Reshaping a minibinder for a bacterial Rrf2 regulator

The target, a bacterial Rrf2 family transcriptional regulator: MLSNAAKYGIRAIIFLAKNSNETKKIQAINIASGIQSPPAFLAKLLQLLAREDLISSSKGKGGGFYLTPENREHSMLDVIHAIDGKERLKKCFLGIEACNEDNLCEIHNIVVSFRKKMIKDFNEKRIGEFAD

The starting binder, 69 residues long: SREEVLSAIASLLRKADKKLAKALANGDYNDEAFIEIQDIYDKVKDILNDNGLSDEEKIELIKELAKKV

Co-folded model of the target and the binder:
Amino acid sequence: MLSNAAKYGIRAIIFLAKNSNETKKIQAINIASGIQSPPAFLAKLLQLLAREDLISSSKGKGGGFYLTPENREHSMLDVIHAIDGKERLKKCFLGIEACNEDNLCEIHNIVVSFRKKMIKDFNEKRIGEFAD
Amino acid sequence: SREEVLSAIASLLRKADKKLAKALANGDYNDEAFIEIQDIYDKVKDILNDNGLSDEEKIELIKELAKKV
Repeated sequence: MLSNAAKYGIRAIIFLAKNSNETKKIQAINIASGIQSPPAFLAKLLQLLAREDLISSSKGKGGGFYLTPENREHSMLDVIHAIDGKERLKKCFLGIEACNEDNLCEIHNIVVSFRKKMIKDFNEKRIGEFAD
Repeated sequence: SREEVLSAIASLLRKADKKLAKALANGDYNDEAFIEIQDIYDKVKDILNDNGLSDEEKIELIKELAKKV
């Protein structure tokens, strides 16, 4: 299902939604501290998200990462797709072996149901909904 | 047996699904609830695929994980 990178990406987006705007830009090191991510790992992830227009950045003194109103209109599913691609959520959860196993109908059905609920929920939520 | 391992997994995942349903009904942060449940699924995958564990050891670990759910 979600990669480790996608989990950190979701946490970074929520952190920025709560703490940033066009006048409150946050440096990568402070985001990494706030979500307990390794700084170099998160810096690469933030650049990816910025390239996909899911977050914004500015350079120089007083620069950093932030959300614009336009960024806030994207879904949380857009964040997952940018990090993991669309194909990861289609893969068998328990690995290739679990998908090839006889008599796994109940486990398979539970996993499929969970994945459908997750995709639906993330697609219906906008990044801006996490601002408080 | 393998069937007993799979039965223990199914029981754990049903418990995890009830926890998710409760979180969604309460209006909690659904994205965090989904991530928390996926961490349980990831641990189940690691246990199932660990060739160094007997089926009995796998069942024990799954039952202990269920207590945390």

Two binder helices lie against a largely hydrophobic site on the target, including Ile107, Ile110, Phe114, Met118 and Phe122, with charged residues around it. All structures and binding outcomes here are computed, not measured. Each design is built on, and compared with, the best design so far.

Q: Binder Leu6, in the first helix, rests on target Leu104 and Ile107. Does Leu6Gln make the binder less sticky?

A: Yes, it is predicted to be less sticky. No reliable bound arrangement emerges, perhaps because a polar amide suits this greasy patch poorly.

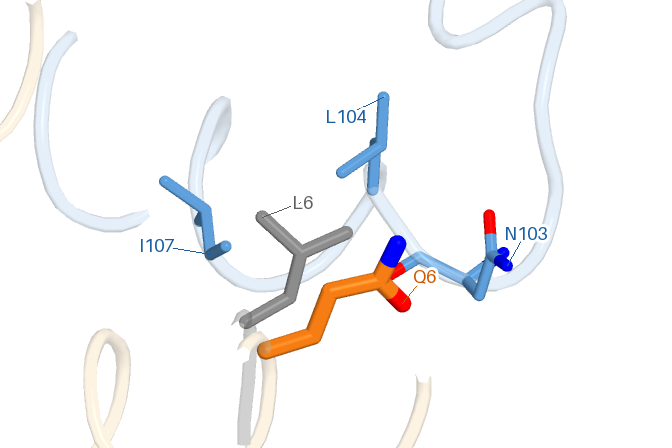
Leu6Gln near target Asn103, Leu104 and Ile107, with the old side chain gray, the new one orange and target residues blue. The close-ups each come from a single predicted structure, whose polar contacts are dashed; the discussion ignores those that don't recur across predictions.

Q: In the second helix, Asp31 touches target Phe122 and Phe130 and pairs with Lys125, but sits near the like-charged Asp121. Tyr41 contacts target Met1, Phe93, Val111 and Phe114, and Lys45 meets Phe93 and Leu94. What do Asp31Met, Tyr41Phe and Lys45Leu do together?

A: Predicted binding improves, and all three carry forward. Met31 reaches target Ile10, Ile14 and Met76, Phe41 keeps the tyrosine's partners, and Leu45 holds Phe93. Shedding polar groups and a charge repulsion probably helps, though no single replacement can take the credit.

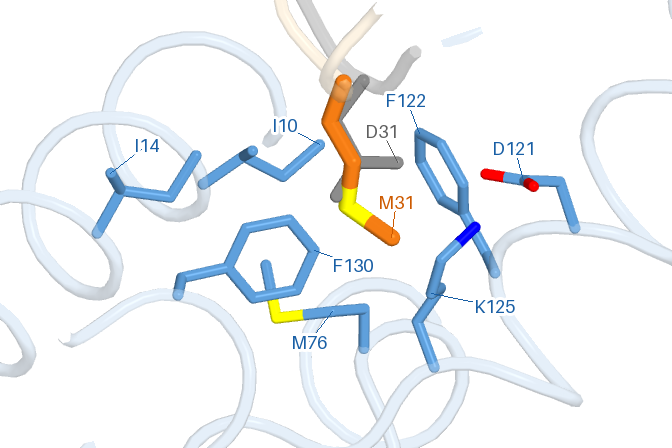
Asp31Met among target Ile10, Ile14, Met76, Asp121, Phe122, Lys125 and Phe130.

Q: Binder Phe34 lies against target Phe114, Lys117, Met118, Asp121 and Phe122. How is binding affected by Phe34Met?

A: Negatively, in the prediction. Methionine keeps the hydrophobic partners but loses target Lys117 and Asp121, suggesting that the ring's breadth is useful in this setting.

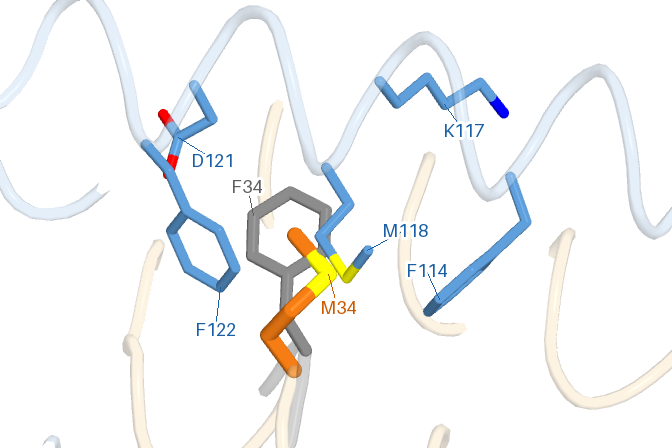
Phe34Met with target Phe114, Lys117, Met118, Asp121 and Phe122.

Q: Is Phe34Asn, replacing that same ring, likely to strengthen binding?

A: No, it is expected to weaken it. The small amide only grazes target Phe114, Met118, Asp121 and Phe122, apparently giving up packing that this design uses.

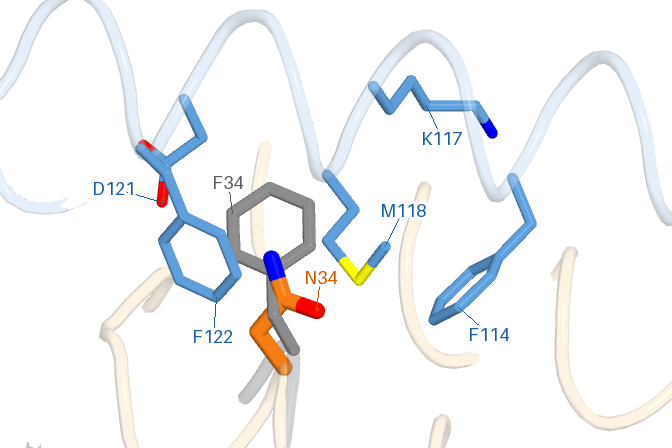
Phe34Asn with target Phe114, Lys117, Met118, Asp121 and Phe122.

Q: Binder Leu24 just brushes target Lys117. Does Leu24Met cost any stickiness?

A: No, the binder is modelled as about equally sticky. Methionine makes the same glancing contact, so Leu24 stays.

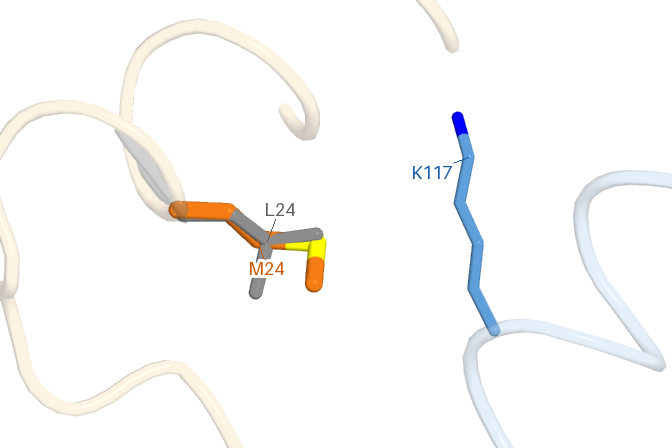
Leu24Met beside target Lys117.

Q: Binder Gln38 touches target Met1, Leu2 and Lys7 and hydrogen-bonds to the Leu2 backbone. How would you characterise Gln38Val?

A: Favourable: computed binding improves, and Val38 is kept. It nestles against target Leu2, Phe114 and Met118, while binder Asp42 gains a hydrogen bond to the target's Met1 backbone. Compact hydrophobic packing seems worth more than the glutamine's bond.

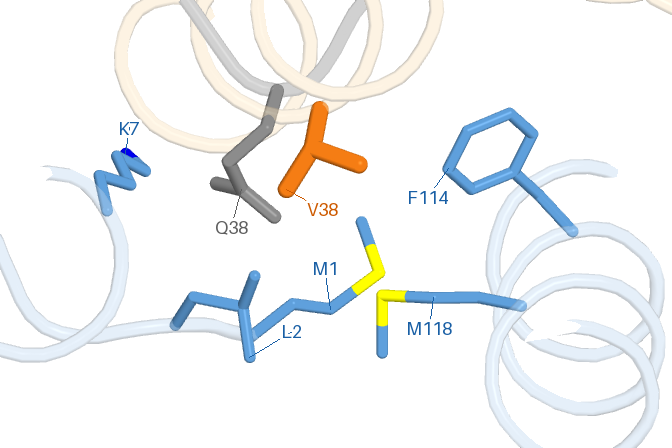
Gln38Val among target Met1, Leu2, Lys7, Phe114 and Met118.

Q: Binder Phe41 now contacts target Met1, Ile110, Val111 and Phe114. How does binding respond to Phe41Leu?

A: It is predicted to weaken. Leucine retains only target Phe114, probably because it cannot span the pocket as the ring does.

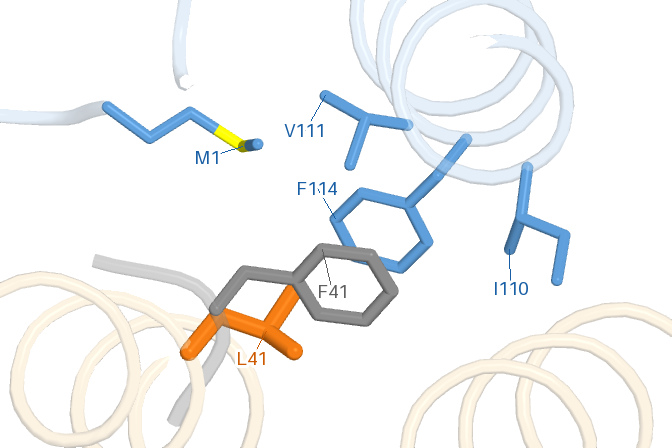
Phe41Leu with target Met1, Ile110, Val111 and Phe114.

Q: Binder Ile9 touches target Ile107, and Arg14 lies on Ile110 while pairing with Glu106. Asp42 pairs with target Lys7 and hydrogen-bonds to the Met1 and Leu2 backbone. Are Ile9Leu, Arg14Tyr and Asp42Tyr together likely to strengthen binding?

A: No, predicted binding is far weaker, and the binder shifts. Leu9 barely reaches the target, Tyr14 finds no lasting partner, and Tyr42 lies on target Met1, Leu2, Arg88 and Leu89. The lost salt bridges and hydrogen bonds are plausible causes, but the replacements cannot be separated.

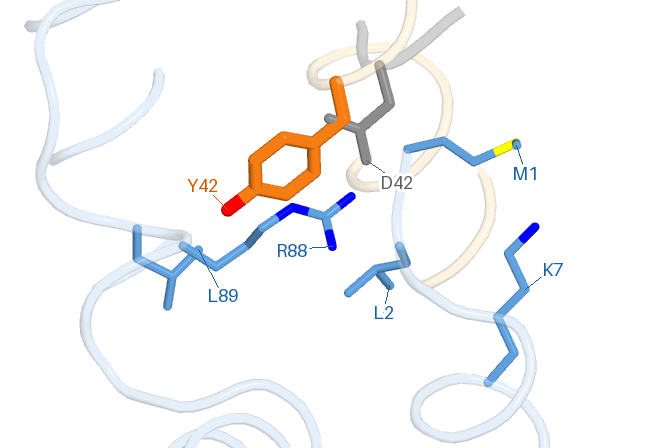
Asp42Tyr near target Met1, Leu2, Lys7, Arg88 and Leu89.

Q: Binder Ser7 skims target Asn103. With Ser7Tyr, does the binder become less sticky?

A: No, predicted stickiness is about the same. The ring also only skims that residue, so Ser7 remains.

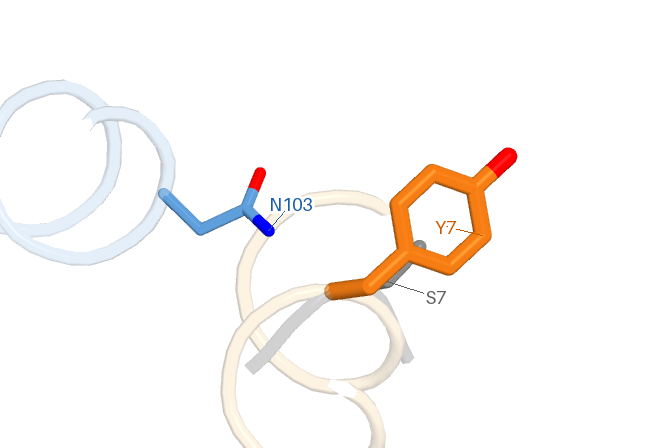
Ser7Tyr beside target Asn103.

Q: Binder Leu6 still rests on target Leu104 and Ile107. What is the effect of Leu6Pro?

A: Roughly neutral in the model, and leucine stays. Proline keeps target Leu104, though the Ile107 contact and binder Arg2's salt bridge to target Glu101 disappear. Unlike glutamine it is nonpolar, which may matter more here than size.

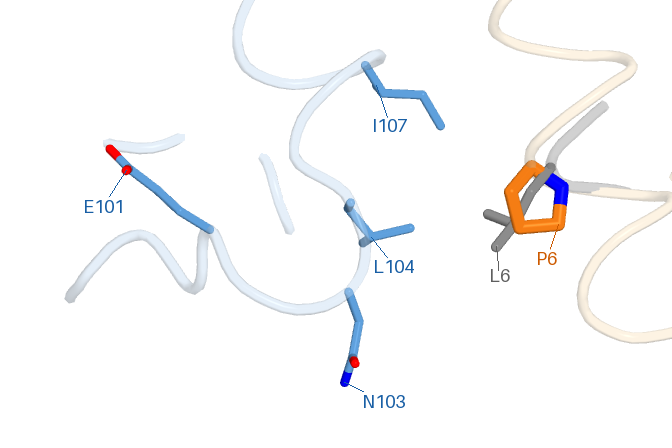
Leu6Pro near target Glu101, Asn103, Leu104 and Ile107.

Q: Binder Leu6 meets target Leu104 and Ile107, Phe41 fills the pocket by Val111 and Phe114, and Asp42 holds Lys7 and the nearby backbone. How do Leu6Ala, Phe41Tyr and Asp42Gly affect binding?

A: Very negatively, by prediction, with no trustworthy placement of the binder. Less packing, a hydroxyl in a greasy pocket and a flexible glycine replacing a charged anchor could each contribute.

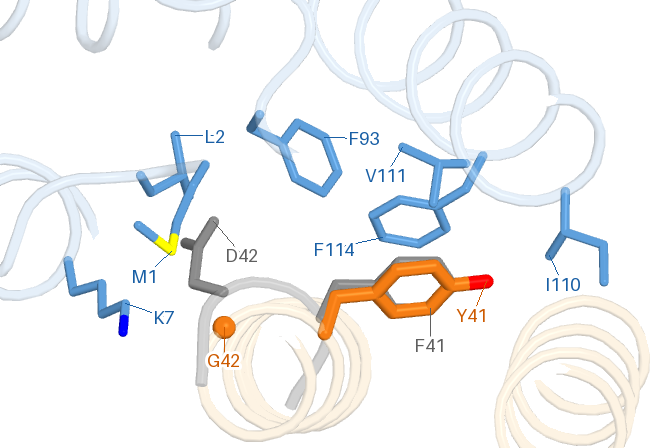
Phe41Tyr and Asp42Gly near target Met1, Lys7, Val111 and Phe114.

Q: Ala16, in the binder's first helix, makes no lasting target contact. Is Ala16Leu likely to strengthen binding?

A: Yes, the prediction improves, and Leu16 carries forward. It only grazes target Phe114, so the benefit may be indirect. Binder Leu20 and Ala21 gain contact with target Lys117, while binder Phe34 lets go of target Phe114 and Asp121.

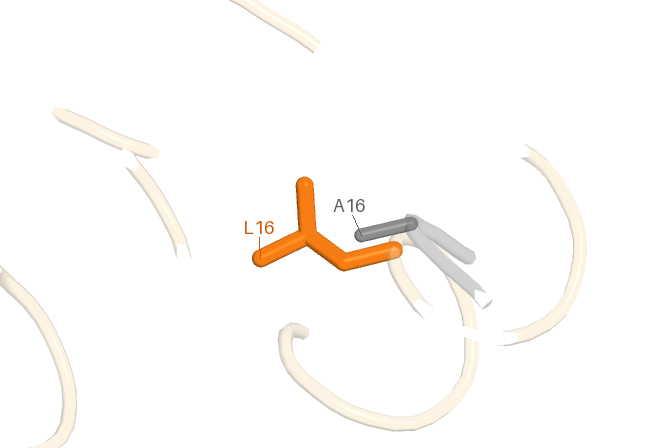
Ala16Leu, with no target residue close enough to draw.

Q: Binder Leu48 lightly touches target Leu94 and Ile107. Does Leu48Met reduce stickiness?

A: No, computed stickiness hardly changes. Methionine sits more firmly on both residues without a clear benefit, so Leu48 stays.

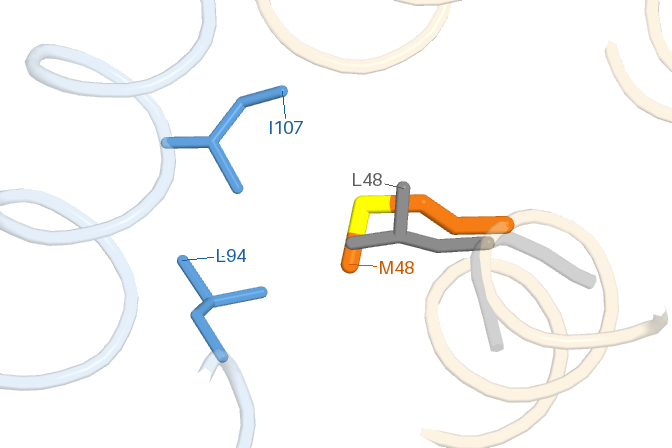
Leu48Met with target Leu94 and Ile107.

Q: Binder Leu16 grazes target Phe114, Met31 contacts Ile10, Ile14, Phe122 and Phe130, and Asn49 hydrogen-bonds to the Phe93 backbone. How would you characterise Leu16Phe, Met31Ser and Asn49Ala together?

A: Strongly unfavourable for predicted binding. Phe16 still only grazes the target, while Ser31 and Ala49 lose steady contact. An emptied hydrophobic pocket and a missing hydrogen bond may share the blame.

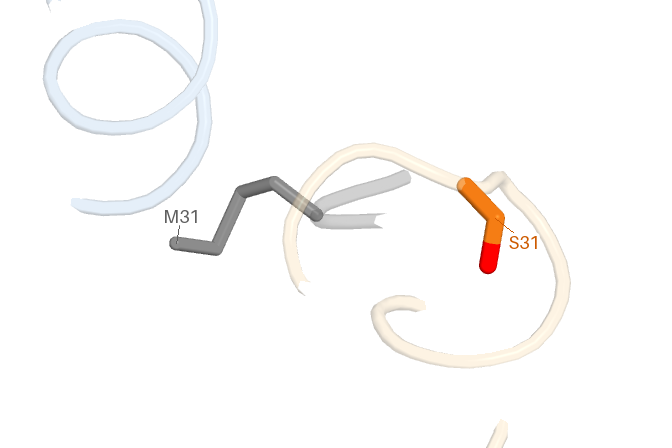
Met31Ser, with the old binder laid onto the new pose and no target residue close enough to draw.

Q: Binder Asp17 touches target Ile110 and forms a salt bridge with Lys117. How is binding affected by Asp17Glu?

A: Negatively, according to the model. Glutamate keeps both contacts and adds a hydrogen bond to target Ser113, but binder Ala21 and Leu24 lose target Lys117, and binder Ala10 loses target Ile107. The longer acid may unsettle its neighbours.

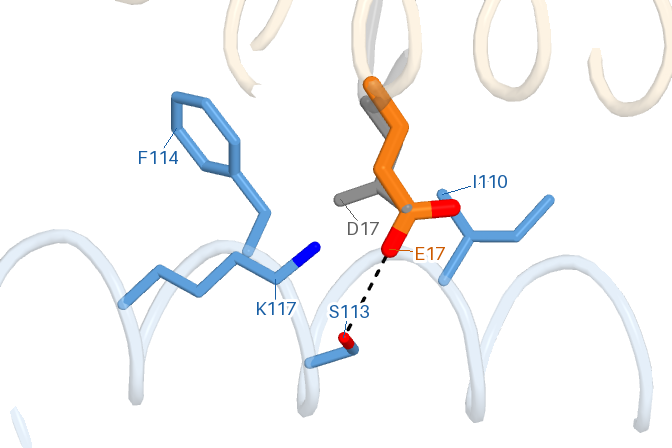
Asp17Glu with target Ile110, Ser113, Phe114 and Lys117.

Q: Binder Asp17 pairs with target Lys117, Phe41 touches Met1, Ile110, Val111 and Phe114, and Asn49 bonds to the Phe93 backbone. Are Asp17Pro, Phe41Val and Asn49Asp likely to strengthen binding?

A: No, they are expected to weaken it. Pro17 and Asp49 have no steady partners, and Val41 keeps only target Met1 and Phe114. Lost polar links, an underfilled pocket and proline within a helix are all possible causes.

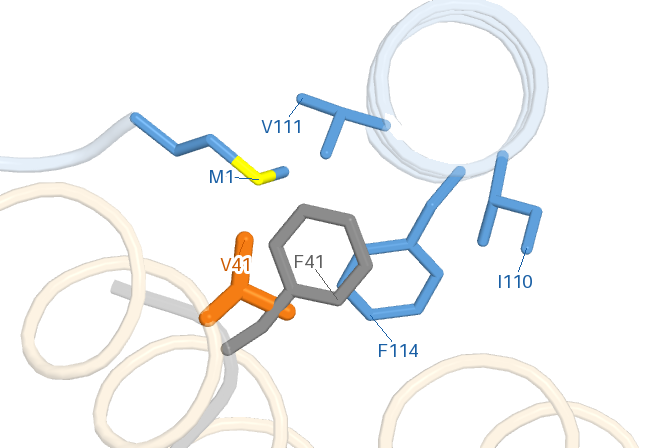
Phe41Val with target Met1, Ile110, Val111 and Phe114.

Q: Binder Phe34 now rests on target Met118 and Phe122. With Phe34Asn in this setting, does the binder become less sticky?

A: No, it is predicted to become stickier, and Asn34 is kept. It only brushes target Asp121, while binder Met31 regains target Lys125. The contacts don't fully explain the reversal, but with Val38 and Leu16 present, the ring may have become dispensable.

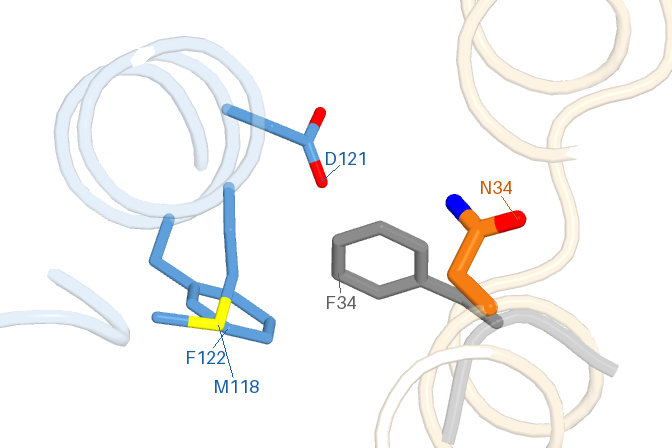
Phe34Asn with target Met118, Asp121 and Phe122.

This is the best design overall, carrying Ala16Leu, Asp31Met, Phe34Asn, Gln38Val, Tyr41Phe and Lys45Leu. Its interface is confidently modelled, and its predicted binding is far better than at the start.

Its sequence: SREEVLSAIASLLRKLDKKLAKALANGDYNMEANIEIVDIFDKVLDILNDNGLSDEEKIELIKELAKKV

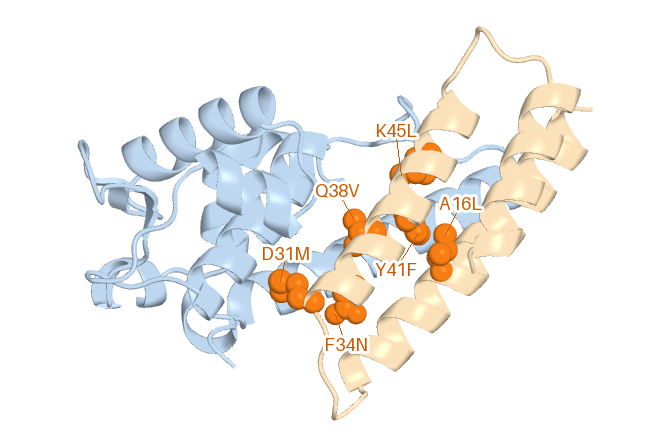
The final complex, with the target pale blue, the binder pale orange and side chains that differ from the start as orange spheres.

So what does this target want? The predictions favour a hydrophobic second helix, with phenylalanine at binder position 41 by target Val111 and Phe114, and valine at 38 by Leu2 and Met118. Methionine at 31 and leucine at 45 fit too, though they arrived in a group. The binder's first helix covers target Leu104, Ile107 and Ile110, preferring a nonpolar residue at 6 and leucine over alanine at 16.

Around that core, the predictions favour a short acid at binder position 17 for target Lys117. Binder Arg14, Asp42 and Asn49 also look worth keeping for target Glu106, Lys7 and the Phe93 backbone, although they were only changed in combinations. Avoid shrinking the ring at 41 or stripping several anchors at once, and expect little from the peripheral positions 7, 24 and 48. Position 34 depends on its neighbours, with the predictions favouring phenylalanine early on and asparagine once the surrounding packing has changed.